# Fitting a minibinder to a SKP1 POZ domain

This site poses a problem of mixed chemistry. Aromatic and aliphatic side chains on the target's helices lie among acids, lysines and a largely polar loop, so a binder has to cover greasy surface without stranding the polar groups beside it. The target is a SKP1 component POZ domain-containing protein from Acereae.

Target sequence: MASTSSLTQEKKITLKAADGKLFEVEEAVAMEMGTVKSFFIDNENMTYDWVVPLQNVSAEHMLAIIDFYRMHLEFRQRIPLPPAEEVKAFDAAFLEKKKQRSA

Starting minibinder, 82 residues: SRKKAKKILKKLINAKDVPAEEILKIFEENDEVKSFVKDAIGIEPDSIIKYLKKAKTEEEKKEAKELIISMLAAQIPAISNN

The two are predicted to dock like this:
Amino acid sequence: MASTSSLTQEKKITLKAADGKLFEVEEAVAMEMGTVKSFFIDNENMTYDWVVPLQNVSAEHMLAIIDFYRMHLEFRQRIPLPPAEEVKAFDAAFLEKKKQRSA
Amino acid sequence: SRKKAKKILKKLINAKDVPAEEILKIFEENDEVKSFVKDAIGIEPDSIIKYLKKAKTEEEKKEAKELIISMLAAQIPAISNN
Repeated sequence: MASTSSLTQEKKITLKAADGKLFEVEEAVAMEMGTVKSFFIDNENMTYDWVVPLQNVSAEHMLAIIDFYRMHLEFRQRIPLPPAEEVKAFDAAFLEKKKQRSA
Repeated sequence: SRKKAKKILKKLINAKDVPAEEILKIFEENDEVKSFVKDAIGIEPDSIIKYLKKAKTEEEKKEAKELIISMLAAQIPAISNN
């Protein structure tokens, strides 16, 4: 517990879901989300240690949505780009796999 | 246009109790919405359409609409003052 501000190259952004739950995400993944990007554009005097509200994103789905945008970021950065069928297969599996019930 | 699609989706995100069928209708009837979602989110809009169509029970419809709305809300700033 030696450092509370261990300044690393791994920058994290905190997202706040609709019910107030907090989620940390890598800056690059967070910036794939247009609402996060717009928040920092509109509030240039804020630092990345602020909490970005995603008021219409349910906490139940937040981790899945982060994983979705993380994978799509990886797809966009791949050289060569993945075939469209690979991306479509991921999207279909993502939607199929998200049968989590909030029972 | 992108501006039209974004406006439609902002209204959808800000609505409290949109049924899954209305989301489905919006996607099926608006090529601008489909194009925007493909460009901005990266998901094939036909995958969303299929996902919404597969929801039969009220529980499945609730799950489907909440996921889709959350995905849209993460990409489209609906509460932004700018």

All structures and outcomes here are computed rather than measured, so every verdict on binding is a prediction.

At the start, the binder's fifth helix supplies much of the interface. Its Leu67 and Met71 sit against target Phe94 and nearby side chains, while its end hydrogen-bonds to target Glu32, Gly34 and Thr35. From a binder loop, Ile43 reaches target Phe68, Asp91 and Leu95.

Each mutant is made from, and compared with, the best design so far, called the template. Residues belong to the binder unless labelled as the target's.

## 1. Ile13Ala + Gly42Thr

The predicted outcome of Ile13Ala + Gly42Thr for target engagement is a loss. In helix 1, Ile13 rests against target Asn56, whereas alanine offers only a backbone hydrogen bond. Thr42 adds little contact, and its neighbours suffer: Ile41 leaves target Phe68 and Tyr69, and Ile43 leaves target Leu95. A β-branched residue may distort this loop, though either mutation could be responsible.

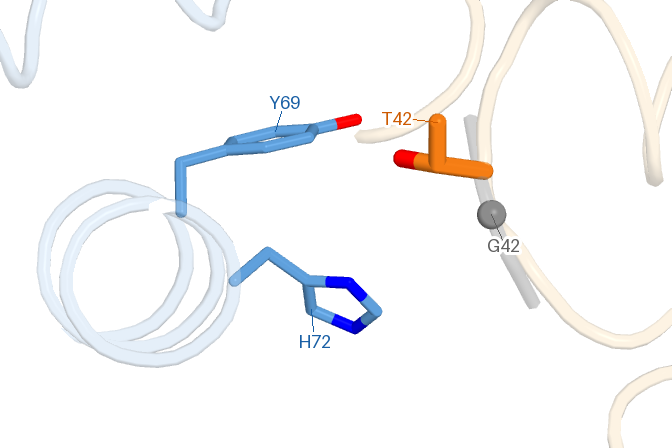
Gly42Thr near target Tyr69 and His72, with the old residue in gray, the new one in orange and the target's residues in blue. Dashes in these pictures mark polar contacts in a single prediction; the text follows the consensus of the predictions, so the two can differ.

## 2. Tyr51Leu + Ser80Pro

Tyr51Leu + Ser80Pro is predicted to be binding-neutral. Leucine in helix 4 covers target Leu95 as tyrosine does, which suggests that this contact needs no aromatic ring. Position 80, in the tail, has no lasting contact with the target before or after. The template is unchanged.

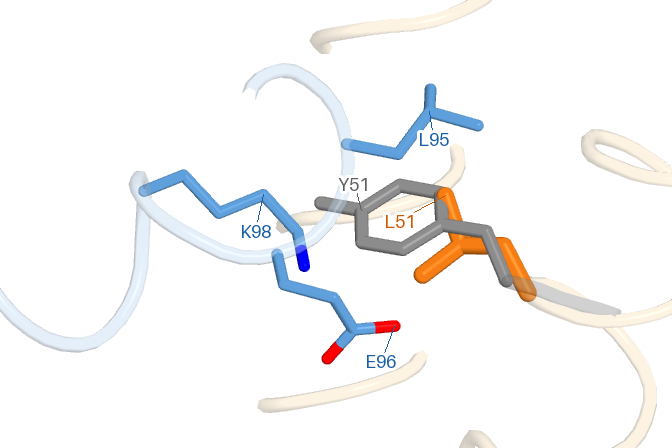
Tyr51Leu beside target Leu95, Glu96 and Lys98.

## 3. Gly42His + Ile79His

With Gly42His + Ile79His, the binder's modelled hold is neither tighter nor looser. His42 settles against target His72, which glycine only grazes, but His79 gives up the isoleucine's contact with target Gln55. Ile41 also loses target Phe68 and Tyr69. Gains and losses may cancel, and neither mutation is kept.

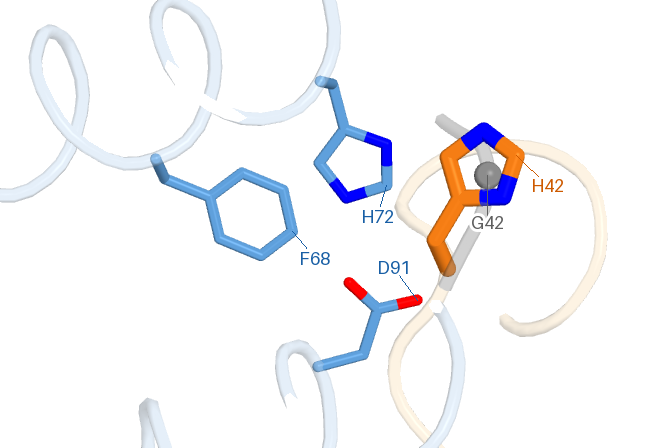
Gly42His with target Phe68, His72 and Asp91.

## 4. Met71Lys + Ile79Leu

The computed outcome of Met71Lys + Ile79Leu is a large loss of engagement. In the template, Met71 nestles among target Ile65, Phe68 and Phe94. The mutant cannot be placed reliably on the target, so its contacts are unknown. Burying a charge in that nonpolar cluster is a likelier cause than the conservative swap in the tail.

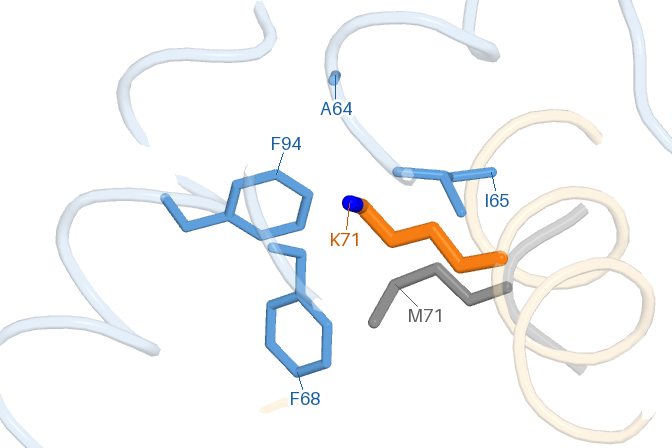
Met71Lys laid onto the template's pose, among target Ala64, Ile65, Phe68 and Phe94.

## 5. Met71Arg + Ala78Val

Met71Arg + Ala78Val is a large loss for predicted binding. Again no dependable binding arrangement emerges. Ala78 only brushes target Asn56 in the template, so suspicion falls on position 71. Arginine, like lysine, has ample length, but its charged tip would have to shed water with little compensation from the hydrocarbon around it.

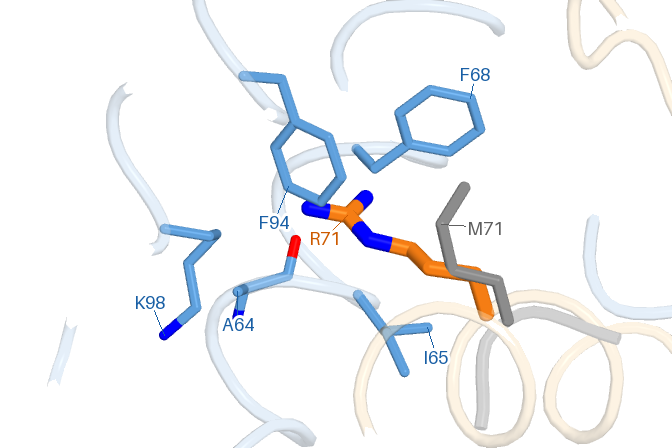
Met71Arg superimposed on the template's pose, with target Ile65, Phe68, Phe94 and Lys98.

## 6. Leu67Phe + Ser70Phe

Leu67Phe + Ser70Phe loosens the predicted hold. Phe67 keeps the leucine's partners and adds target Ala64 and Leu95. Phe70 spreads over target Asn56 to Ser58 and His61, but lacks the hydroxyl with which serine bonds to the backbone of target Ser58. Ile41 also loses its aromatic partners. The extra surface apparently fails to repay these losses, and the starting design remains the template.

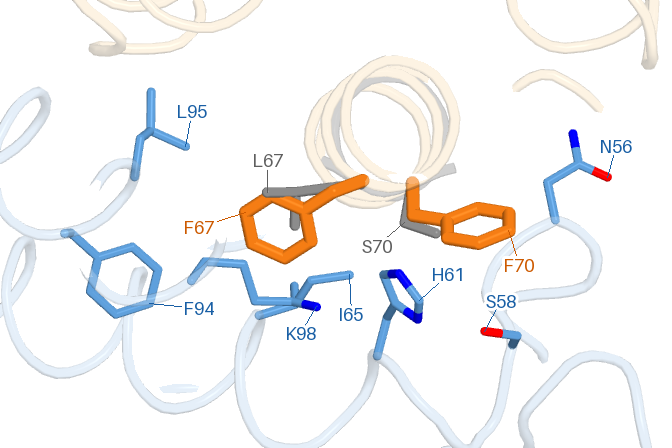
Leu67Phe + Ser70Phe facing target Asn56, Ser58, His61, Phe94 and Leu95.

## 7. Ala74Gln + Pro77Ala

For modelled engagement, the result of Ala74Gln + Pro77Ala is a large loss. Near the end of helix 5, Gln74 retains target Met33 and reaches target Val57 and Tyr69, but drops a hydrogen bond to target Thr35. Ala77 gives up the proline's packing against target Thr35 and Ser38, and Ile13 and Ile41 lose contacts too. Glutamine may be too long here, or the loop may need the rigid proline ring; the pair cannot separate these explanations.

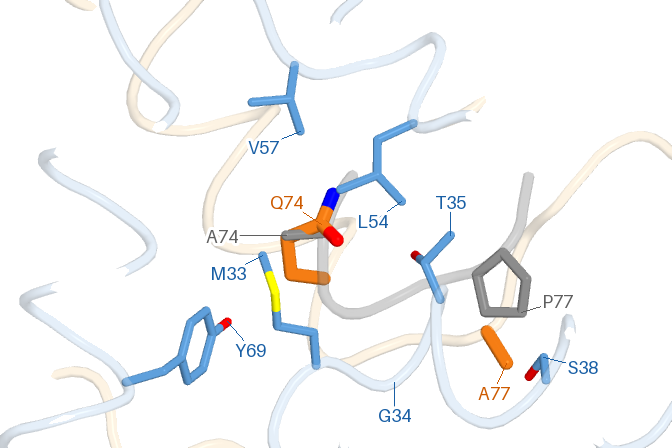
Ala74Gln + Pro77Ala with target Met33, Thr35, Ser38, Val57 and Tyr69.

## 8. Ile43Met + Ile79Asn

Ile43Met + Ile79Asn is a predicted gain for binding. Met43 meets target Phe68, Asp91 and Leu95, just as isoleucine does, while Asn79 lets go of target Gln55. Elsewhere, Gln75 gains packing against target Met33 and Tyr69. These contacts do not clearly explain the gain, although flexible, unbranched methionine may fit the same surface more comfortably. Both mutations enter the template.

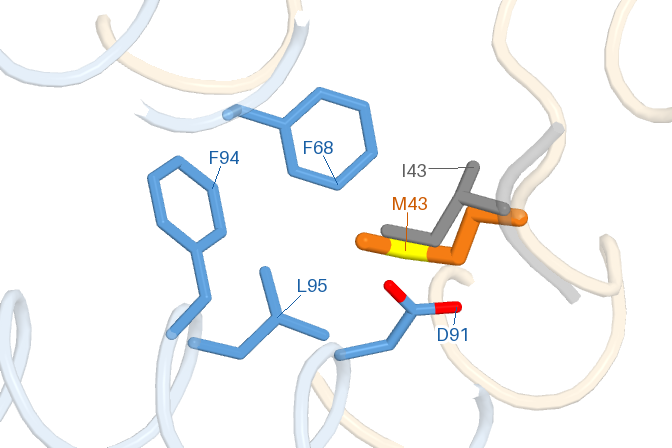
Ile43Met against target Phe68, Asp91, Phe94 and Leu95.

## 9. Glu60Gln + Glu63Thr

Glu60Gln + Glu63Thr leaves the expected hold neither tighter nor looser. Both mutations remove acids from helix 5. Binder Gln60 just reaches target Lys99, where the glutamate has no stable contact, and position 63 skims target His61 and Lys98 either way. These positions seem too peripheral to matter much, and the template stands.

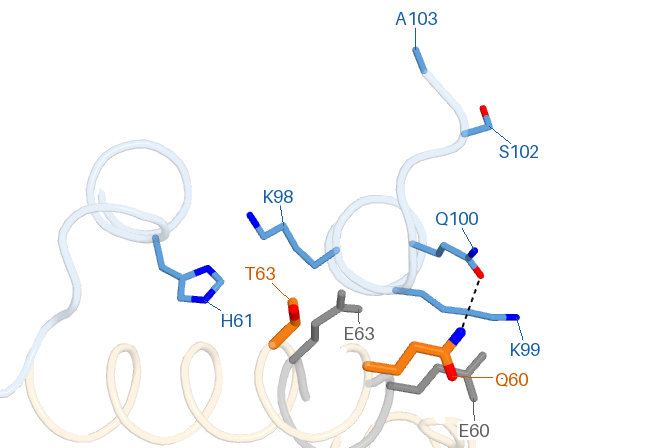
Binder Glu60Gln + Glu63Thr near target His61, Lys98 and Lys99.

## 10. Ile13Val + Gln75Asp

The outcome of Ile13Val + Gln75Asp is a loss of predicted engagement. Valine preserves the contact with target Asn56, so position 75 is the likelier cause. Gln75 hydrogen-bonds to the backbone of target Glu32 and Gly34 and lies against target Met33 and Tyr69. Aspartate keeps only the bond to target Gly34, plausibly because it is shorter and its carboxylate cannot donate hydrogen bonds as an amide can.

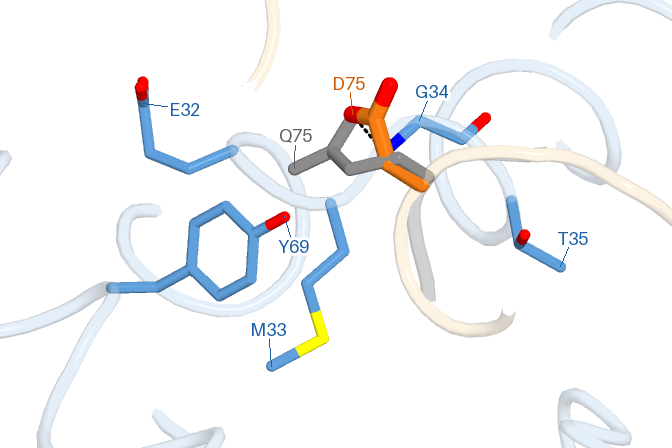
Gln75Asp beside target Glu32, Met33, Gly34 and Tyr69.

## 11. Lys54Glu + Ala74Thr

Lys54Glu + Ala74Thr is a gain for modelled binding. In helix 4, Lys54 pairs with target Glu96 but sits near the like charge of target Lys99. Glutamate trades that arrangement for a salt bridge with the lysine.

Thr74 preserves the alanine's backbone hydrogen bonds and its contact with target Met33, then adds packing and a hydrogen bond to target Tyr69. Its compact methyl and hydroxyl may suit a space that glutamine overfills. Nearby, Met43 gains target Phe94 and Leu67 gains target Ile65. Either mutation could drive the improvement, and both are carried forward.

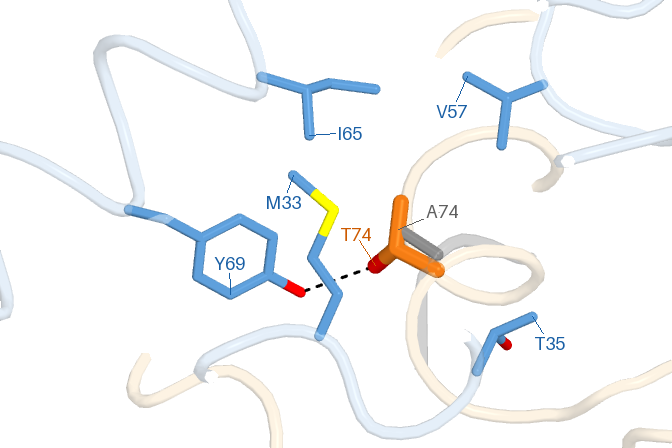
Ala74Thr among target Met33, Thr35, Val57, Ile65 and Tyr69.

## 12. Glu66Asp + Leu67Phe

After Glu66Asp + Leu67Phe, the computed hold is about the same. The shorter Asp66 no longer sits close to the like charge of target Glu60, and Phe67 touches the same residues as leucine: target His61, Ile65, Phe94 and Lys98. A ring thus seems tolerable at 67, hinting that Ser70Phe is the trouble in mutant 6, although the templates differ. Neither mutation is adopted.

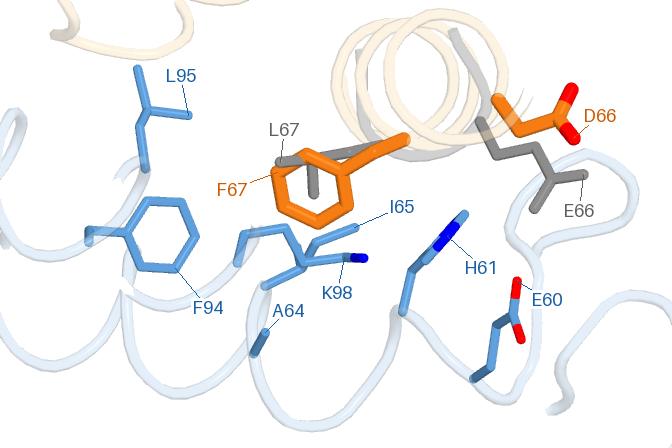
Glu66Asp + Leu67Phe with target Glu60, His61, Ile65, Phe94 and Lys98.

## 13. Met71Val + Gln75Leu

The predicted effect of Met71Val + Gln75Leu on engagement is a loss. Val71 still touches target Ile65 and Phe94 but falls short of target Phe68. Leu75 cannot make the glutamine's hydrogen bonds to target Glu32, Gly34 and Tyr69. The Glu54 salt bridge and some Leu67 packing also disappear. Lost reach and lost polarity could both contribute.

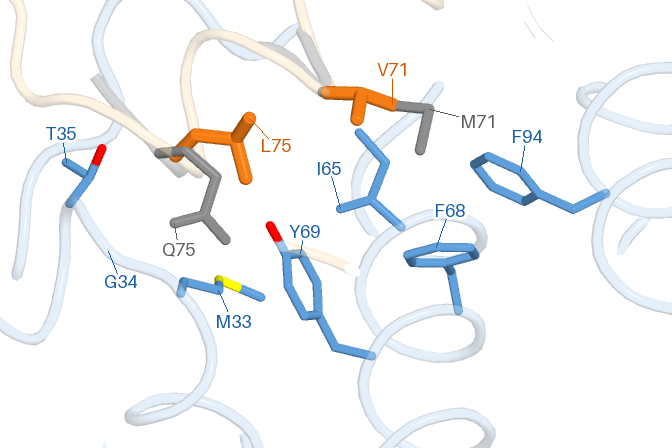
Met71Val + Gln75Leu facing target Gly34, Ile65, Phe68, Tyr69 and Phe94.

## 14. Glu44Pro + Met71Ile

Glu44Pro + Met71Ile is expected to be a loss for binding. Ile71 keeps target Ile65 but loses target Phe68 and Phe94, suggesting that hydrophobicity without methionine's length and shape is insufficient. Proline may share the blame: position 44 switches from target Lys88 to target Asp91, which neighbouring Met43 no longer touches.

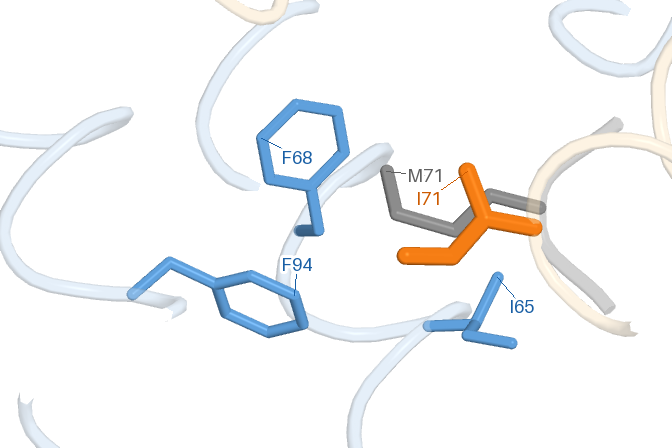
Met71Ile with target Ile65, Phe68 and Phe94.

## 15. Met43Ser + Tyr51Gln

Met43Ser + Tyr51Gln makes the modelled hold far looser. Met43 spans target Phe68, Asp91, Phe94 and Leu95, a patch that small, polar serine scarcely reaches. Gln51 stays against target Leu95 and bonds to its backbone, exchanging target Lys99 for target Glu96 and Lys98. Since position 51 remains engaged, the lost packing at 43 is the more plausible cause.

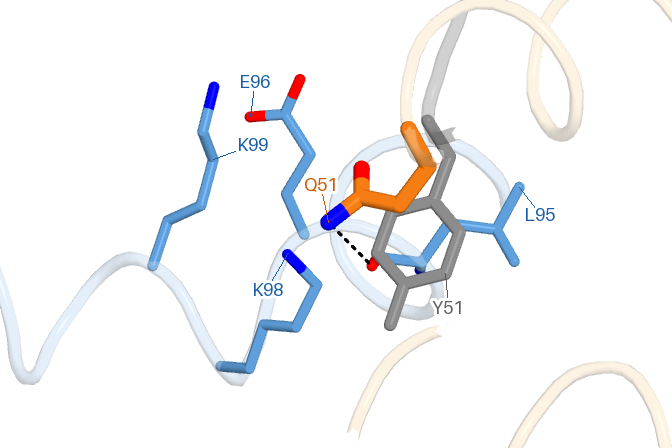
Tyr51Gln beside target Leu95, Glu96, Lys98 and Lys99.

## 16. Met43Arg + Glu59Leu

The computed outcome of Met43Arg + Glu59Leu for engagement is a loss. Position 59 makes no persistent contact in either form, which points to 43. Arginine keeps target Phe68 and forms a salt bridge with target Asp91, but abandons target Phe94 and Leu95. The ion pair appears to be worth less than the nonpolar packing it replaces, and the template is retained.

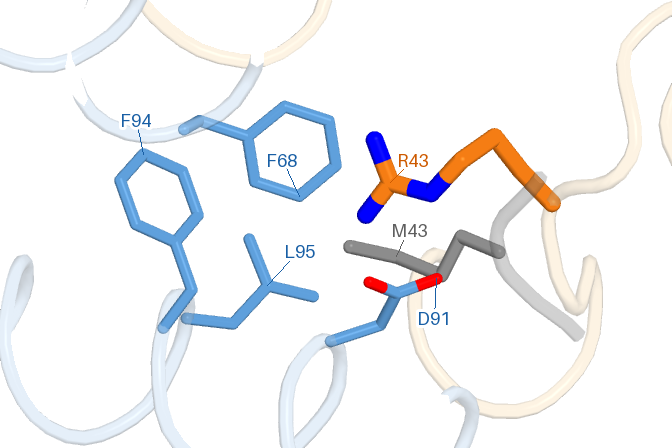
Met43Arg among target Phe68, Asp91, Phe94 and Leu95.

## What this target wants from a binder

The best design is mutant 11, which carries Ile43Met + Lys54Glu + Ala74Thr + Ile79Asn. It is predicted to bind far better than the start, with a confidently modelled interface.

Final sequence: SRKKAKKILKKLINAKDVPAEEILKIFEENDEVKSFVKDAIGMEPDSIIKYLKEAKTEEEKKEAKELIISMLATQIPANSNN

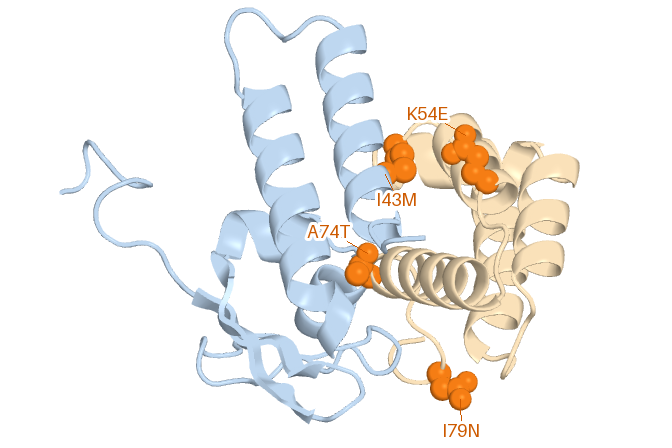
The final complex, with the target pale blue, the binder pale orange and the side chains that differ from the start as orange spheres.

The predictions favor long, flexible, nonpolar side chains over target Ile65, Phe68, Phe94 and Leu95. That means methionine at binder positions 43 and 71, supported by leucine or phenylalanine at 67 and tyrosine or leucine at 51.

Around that core, they favor well-matched polar groups: serine at 70 for the backbone of target Ser58, threonine at 74 for target Tyr69, glutamine at 75 for the backbone of target Glu32 and Gly34, and glutamate at 54 for target Lys99. Pro77 is worth retaining against target Thr35, while binder positions 60, 63, 66, 79 and 80 look more forgiving.

Because the mutations come in pairs, these preferences remain inferences. With that caveat, the predictions argue most strongly against a positive charge at 71, a small polar residue at 43, and a long side chain at 74 combined with removal of Pro77. They also disfavor β-branched residues at 71, arginine at 43, and replacements that sacrifice the hydrogen bonds at 70 or 75.